The surface this binder covered on CFA/I fimbrial subunit B was a long, largely hydrophobic groove between β-strands, edged with serines and threonines. The 73-residue minibinder laid a strand of its own along the groove, pairing backbone to backbone with both sides, while its first and third helices rested on the rims. All structures and binding changes described here were computed, not measured.

Target sequence: MKSNFKVALAAAALVATFSANAAQRDITVTASIDPTVDVTKADGSALPAAVEMQYLPGKGLQAYQEQIKFWSNTENRDLNVSLVSEPSLTDAAGANAIPLSVSVNSKALTTTATPFAYSTTFPGGVTNGSSAMPLVIAQKTPGVITAAGTYSGVVSLVVTQATAPTKE

Starting binder, the first working design: SLPQYAMRTIPVRADPEARRRFLDGLGSPRAQRIYRDNREALAALNAGEISEAEVRRRVREFERKLLEFIRSQ

The predicted pose of the binder on its target:
């Protein structure tokens, strides 16, 4: 239902059709703009639908890193960022788990909201999104994995605007 | 005023072939239902129809269903 705002922002934001003179087809322009906040890759494209953490023997899982931006439609609002669940990878049988750490701009995220101050996150205002910041998904405890298997997990980021304007 | 939310979920795998099979399966009716239900829950939160606690419960269920789908691919 909700359109991908990042895709809409990138040239495909609208399927634009136009009403024209009588010799032309009638054209309907539709746009749906729901989100007041979002998170994208730094270039404005959508976050990947899935990522991979390569295992390196002797070392462990290679971290996934991506430069991201937050987007907001309102000046002077801090953002609150959290995870839905404690992140982990588990094998198919559910017998083994590899805890993960997820951070944005070197701030480790948890299921409790982490504030991102408006002034430092949007130093040029909201129009072009936040500063680019690294999103990092890594093993919580670095090191080798001794239980073989196929490991999978899901990381859900939640971004909200603070309900009151930033005051100083 | 009511808070507005964006949620982005990132499946993580250690195996590129499994990642590719998952991506290929996103068009299936099962995957589409799983993602649609989650989009509807977020829309209900942003419309003030359910609480943040309730939407988080529904997103945890979405995460569980998505993990089951990932493993079935």
């Amino acid at each position: 239902m909700k359109s991908n705002f990042k895709v809409a922002l990138a040239a495909a934001a609208l399927v634009a059709t136009f009403s024209a003179n009588a010799a032309q087809r009638d054209i309907t322009v539709t746009a749906s703009i729901d989100p007041t906040v979002d998170v994208t890759k730094a270039d404005g494209s959508a976050l990947p639908a899935a990522v991979e953490m390569q295992y390196l023997p002797g070392k462990g899982l290679q971290a996934y890193q991506e430069q991201i931006k937050f987007w907001s439609n309102t000046e002077n609002r801090d953002l609150n960022v959290s995870l839905v669940s404690e992140p982990s990878l588990t094998d198919a049988a559910g017998a083994n788990a590899i805890p993960l750490s997820v951070s944005v701009n070197s701030k480790a995220l948890t299921t409790t909201a982490t504030p991102f101050a408006y002034s430092t996150t949007f130093p040029g205002g909201v129009t072009n999104g936040s500063s680019a910041m690294p999103l990092v998904i890594a093993q919580k405890t670095p090191g080798v994995i001794t239980a073989a298997g196929t490991y999978s997990g899901v990381v859900s980021l939640v971004v909200t605007q603070a309900t009151a304007p930033t005051k100083e | 005023s009511l808070p507005q939310y964006a949620m982005r979920t990132i499946p993580v795998r250690a195996d590129p072939e499994a990642r590719r099979r998952f991506l290929d399966g996103l068009g299936s009716p099962r995957a589409q239902r799983i993602y649609r239900d989650n989009r509807e829950a977020l829309a209900a939160l942003n419309a003030g129809e359910i609480s943040e606690a309730e939407v988080r419960r529904r997103v945890r269920e979405f995460e569980r269903k998505l993990l089951e789908f990932i493993r079935s691919q």

Round 1 tried Glu63→Arg + Leu67→Ala, and the predicted verdict was a severely impaired binder. On the third helix, Glu63 had hydrogen-bonded to target Ser85 and Ser156, and Leu67 had covered target Ser152 and Gly153. The variant could not be placed reliably, so its contacts were unknown, and both swaps were dropped.

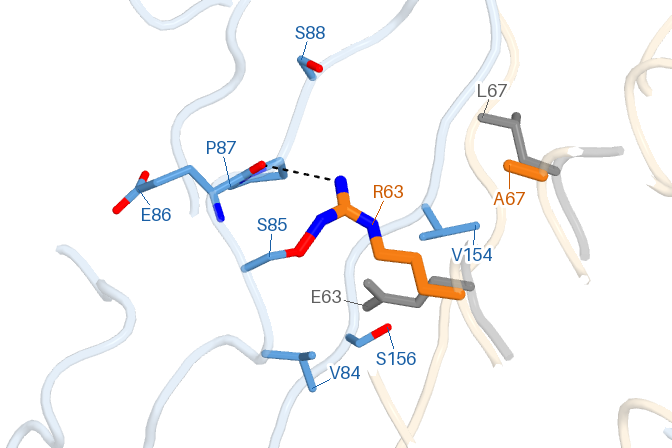
Glu63→Arg + Leu67→Ala, with old side chains gray, new ones orange, and target residues including Ser85, Val154 and Ser156 blue. Each close-up shows one of several predicted models, with close polar atoms joined by dashes; the text goes by what most predictions agree on, which may be fewer bonds.

Round 2 set Gln4→Tyr + Ile10→Phe against the working design, and predicted binding was tied. Tyr4, in the leading loop, added contacts with target Pro35 and Thr160. On the strand, Phe10 traded target Val51 for Leu47, Leu135, Ile137 and Val155. The groove apparently had room for a ring, but the pair brought no gain and was not kept.

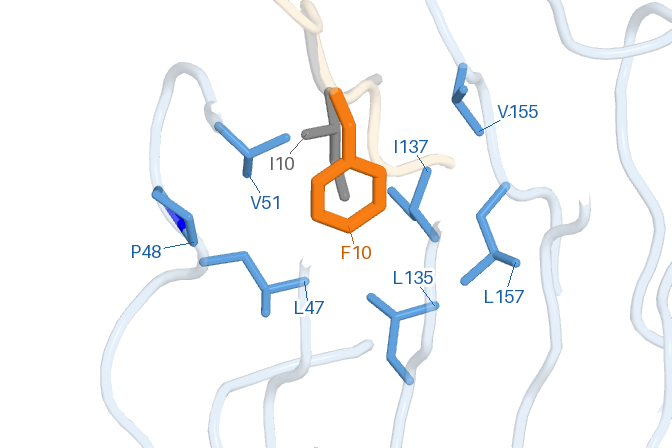
Ile10→Phe among target Leu47, Val51, Leu135 and Ile137.

In round 3's Met7→Ile + Glu63→Trp variant, modelled recognition of the target was far poorer. Strand residue 7 still met target Val158, but Trp63 lost target Val84 and the bond to Ser85, and the binder shifted. Both were rejected. Two large losses involving Glu63 suggested that its carboxylate suited the two serine hydroxyls, although it was never changed alone.

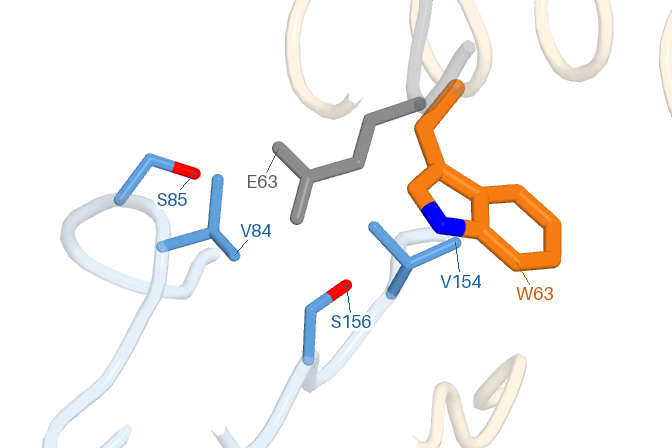
Glu63→Trp beside target Val84, Ser85, Val154 and Ser156.

On round 4's prediction, Met7→Val + Arg8→Gln would make binding no different. Val7 only grazed target Val158. Gln8 gave up a salt bridge to target Asp38 but bonded to the backbone of Val39 and preserved the strand pairing, which may have compensated. The working design stood.

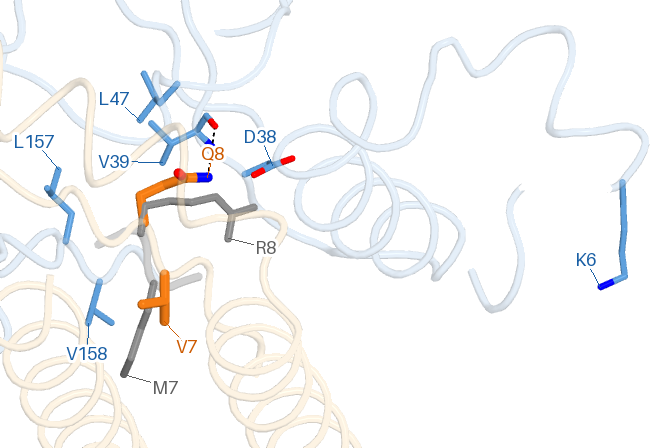
Met7→Val + Arg8→Gln near target Asp38, Val39 and Val158.

In round 5, Arg56→Leu appeared favorable to computed binding and was carried forward. This third-helix position lost hydrogen bonds to target Ser82 and Leu83, and the leucine hardly reached target Val84. However, binder Met7 now leaned on that valine and binder Arg60 bonded to its backbone, so the benefit may have come through neighbors.

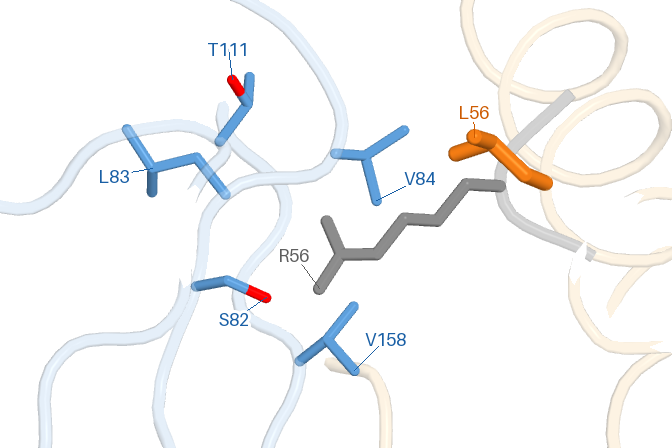
Arg56→Leu beside target Ser82, Leu83 and Val84.

Round 6 tried Arg60→Asn, giving a binder predicted to be greatly impaired. The shorter side chain on the third helix lost the bond to target Val84, the binder shifted, and its Arg71 let go of target Asp91. Arginine's reach probably helped seat this helix, and it stayed.

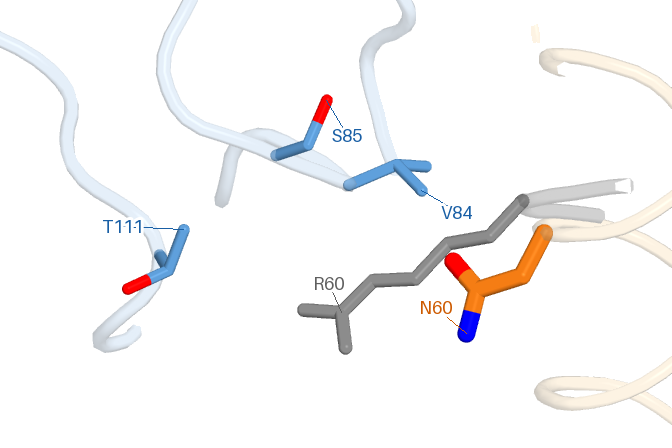
Arg60→Asn near target Val84, Ser85 and Thr111.

Round 7 compared Pro11→Leu + Leu67→Val with the working design, which held a large predicted advantage and was retained. Leu11 added a strand backbone bond to target Ala49, and residue 67 moved from target Ser152 to Val154. Meanwhile, binder Ala14 lost its backbone bond to target Tyr151, possibly loosening the strand's end. The round could not separate the two swaps.

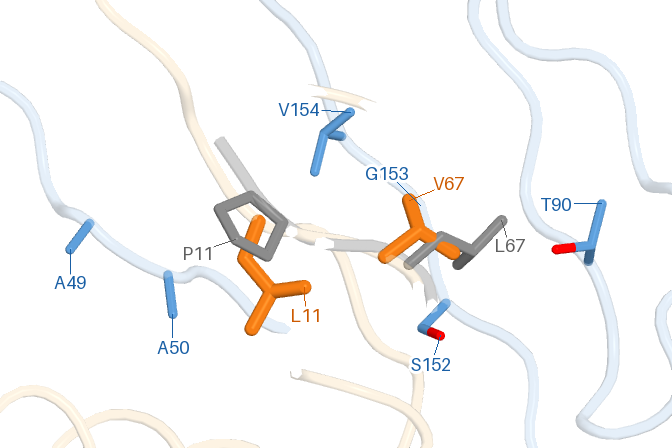
Pro11→Leu + Leu67→Val with target Ala49, Ala50, Ser152 and Val154.

With Arg13→Phe + Val59→Ala in round 8, predicted recognition was better, and both joined the working design. Phe13 kept the strand's backbone bonds and replaced a hydrogen bond to target Ser152 with packing against Ala50 and Ser152. Such small residues plausibly left room for a flat ring. Ala59 still touched target Val84 from the third helix, and either swap could have supplied the gain.

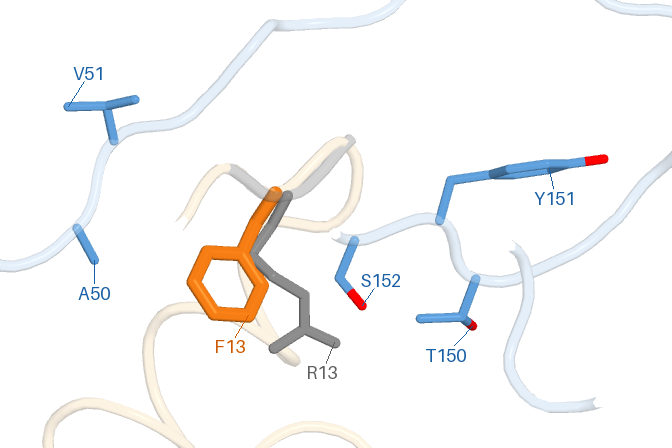
Arg13→Phe beside target Ala50, Tyr151 and Ser152.

Round 9 predicted that Ala14→Gly + Leu23→Val would leave binding about the same. Gly14, just past the strand, stopped packing against target Tyr151 but kept its backbone bond. On the first helix, Val23 drew back from target Ala49 and Ala50. These side-chain contacts seemed dispensable, and neither swap was adopted.

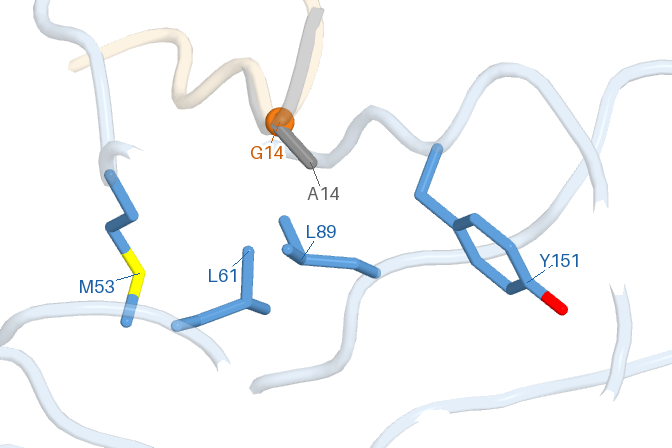
Ala14→Gly near target Met53, Leu89 and Tyr151.

In round 10, the reversal Leu56→Arg seemed inconsequential for modelled binding, so leucine stayed. The hydrogen bonds to target Ser82 and Leu83 returned to no effect. The contacts did not explain why leucine's earlier advantage had vanished, though the working design had changed in between.

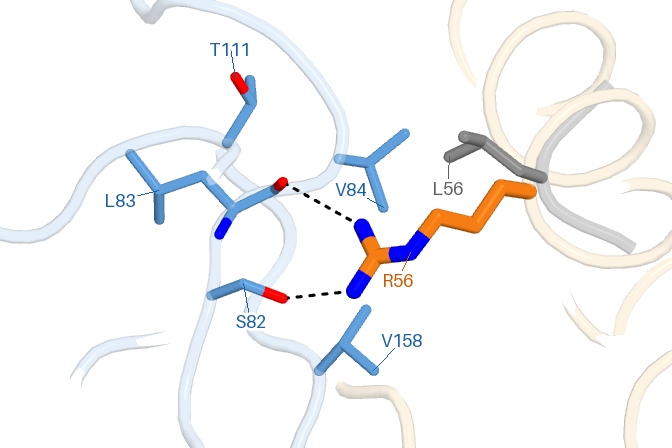
Leu56→Arg beside target Ser82, Leu83 and Val84.

For Pro11→Trp in round 11, the computed verdict was an impaired binder. Trp11 gained a backbone bond to target Ala49 and reached Gly153 and Val154, but binder Leu66 lost target Val154 and binder Thr9 stopped packing against target Ser156. The bulky ring may have crowded its neighbors, and it was discarded.

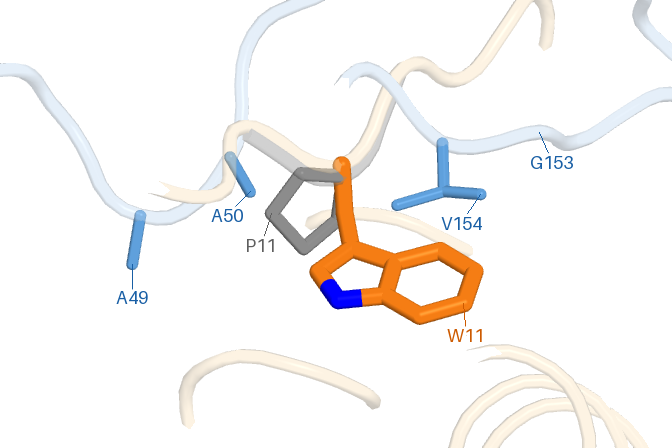
Pro11→Trp among target Ala49, Ala50, Gly153 and Val154.

Round 12 matched Arg39→Phe against the working design, which won by a wide predicted margin. Neither side chain made lasting contact with the target from the second helix, yet the binder adopted a different pose. Direct contacts offered no explanation, and Arg39 remained.

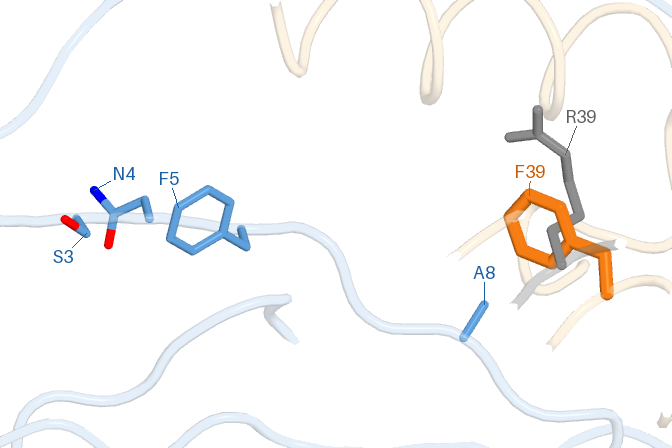
Arg39→Phe with target Ser3, Asn4, Phe5 and Ala8.

In round 13's Leu67→Arg variant, computed recognition was intact. The contact moved from target Gly153 to Val154, while binder Arg71 lost a hydrogen bond to target Thr90. Arginine's long hydrocarbon stem may have stood in for leucine at this rim. The swap was not kept.

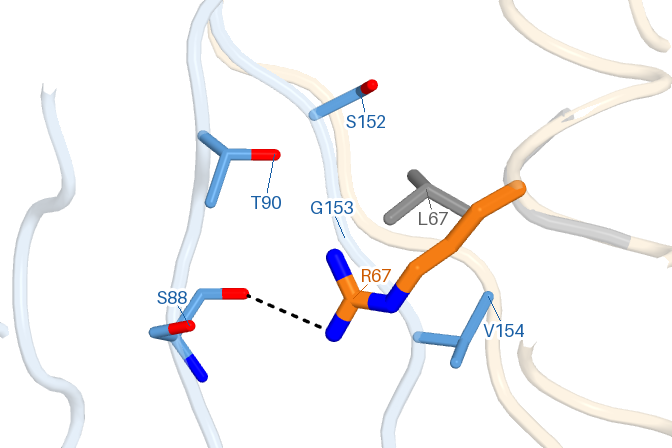
Leu67→Arg near target Thr90, Gly153 and Val154.

By round 14's prediction, Arg19→Lys would not alter binding. From the first helix, Arg19 had bonded to the backbone of target Ala50 and lain across Ala50, Val51 and Glu52. Lysine kept only the packing on Ala50, suggesting that the rest contributed little. Arginine stayed.

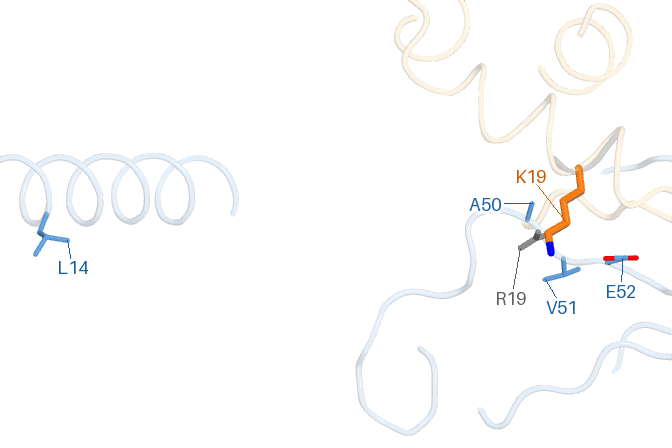
Arg19→Lys beside target Ala50, Val51 and Glu52.

In round 15, Arg19→Trp also looked immaterial to predicted binding and was set aside. Tryptophan reproduced arginine's contacts, including the bond to target Ala50, without a charge. Together with lysine, it marked position 19 as apparently tolerant.

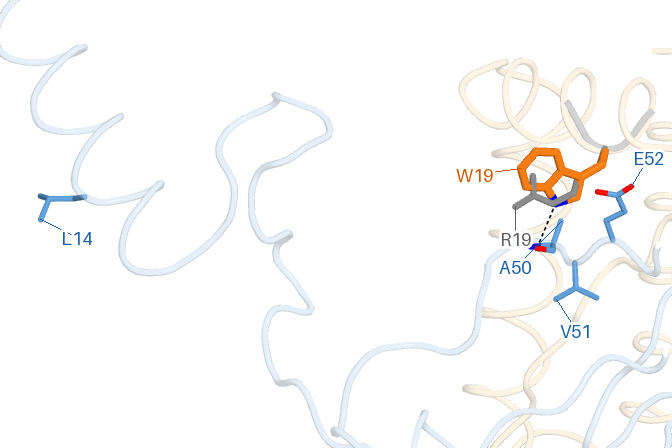
Arg19→Trp beside target Ala50, Val51 and Glu52.

Round 16 tried Pro11→Val + Val55→Phe, and the predicted verdict was an improved binder, so both were carried forward. Unlike proline, valine has a backbone NH, and it bonded to target Ala49. Leucine and tryptophan had made that bond in losing variants, so any benefit probably also depended on valine's compact, strand-favoring shape. Phe55, on the third helix, had no consistent target contact but could have helped indirectly.

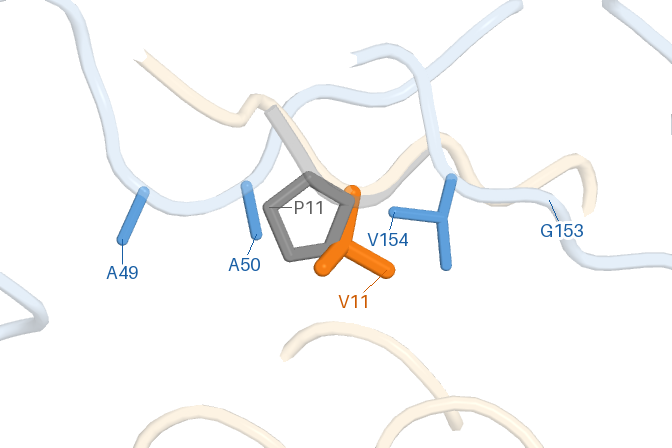
Pro11→Val among target Ala49, Ala50, Gly153 and Val154.

Round 17 weighed Phe62→Trp + Leu67→Val against the working design and ended in a predicted tie, so neither was kept. On the third helix, either ring at position 62 merely brushed target Ser156, and Val67 eased away from target Val154. This tolerance hinted that Leu11 had caused the loss in round 7, though the backgrounds differed.

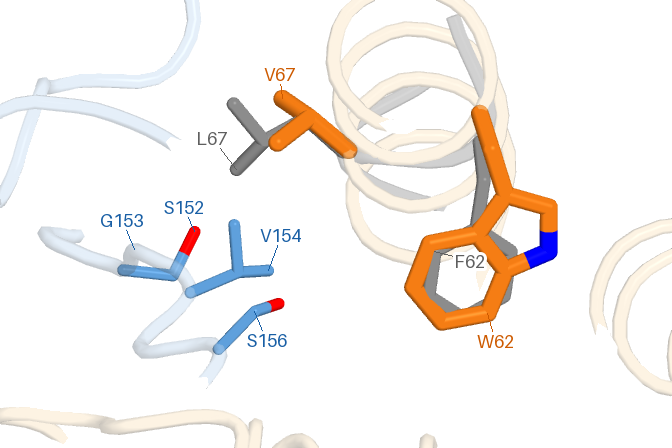
Phe62→Trp + Leu67→Val near target Val154 and Ser156.

With Leu23→Val + Arg39→Met in round 18, modelled recognition was unchanged, and the working design stood. Val23 loosened its contact with target Ala50, while Met39 reached target Ile27 and Thr30. Position 39 therefore did not seem to require arginine, although opposing effects might have cancelled.

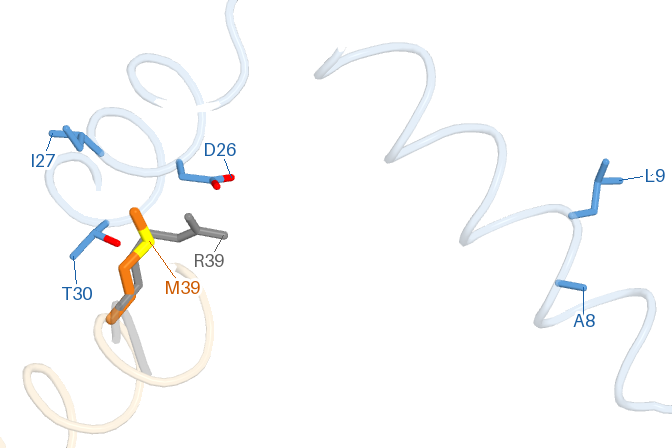
Arg39→Met near target Ile27 and Thr30.

The best design overall came from round 16. It carried Pro11→Val + Arg13→Phe + Val55→Phe + Arg56→Leu + Val59→Ala, had a confidently modelled interface, and was predicted to bind far better than the start.

Final binder: SLPQYAMRTIVVFADPEARRRFLDGLGSPRAQRIYRDNREALAALNAGEISEAEFLRRAREFERKLLEFIRSQ

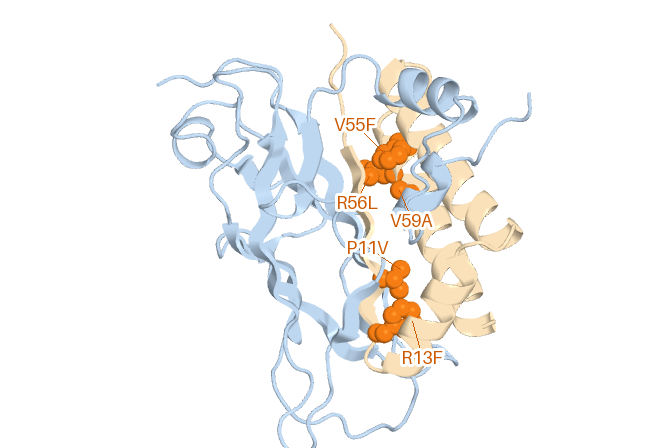
The final complex, with the target pale blue, the binder pale orange, and side chains that differ from the start as orange spheres.

For this target, the predictions favored a binder strand paired along the groove from Ala6 to Phe13, with hydrophobic side chains at positions 10 and 12 pointing into it. The best variant had a compact valine at 11 and an aromatic ring at 13, though each arrived with a partner swap. On the third helix, the predictions favored a long arginine at 60 beside target Val84 and, less certainly, a glutamate at 63 bridging target Ser85 and Ser156. Leucine at 56 helped in one background only, while binder positions 19, 23 and 67 allowed some latitude. The changes to avoid were tryptophan and probably leucine at 11, asparagine at 60, phenylalanine at 39, and probably arginine or tryptophan at 63.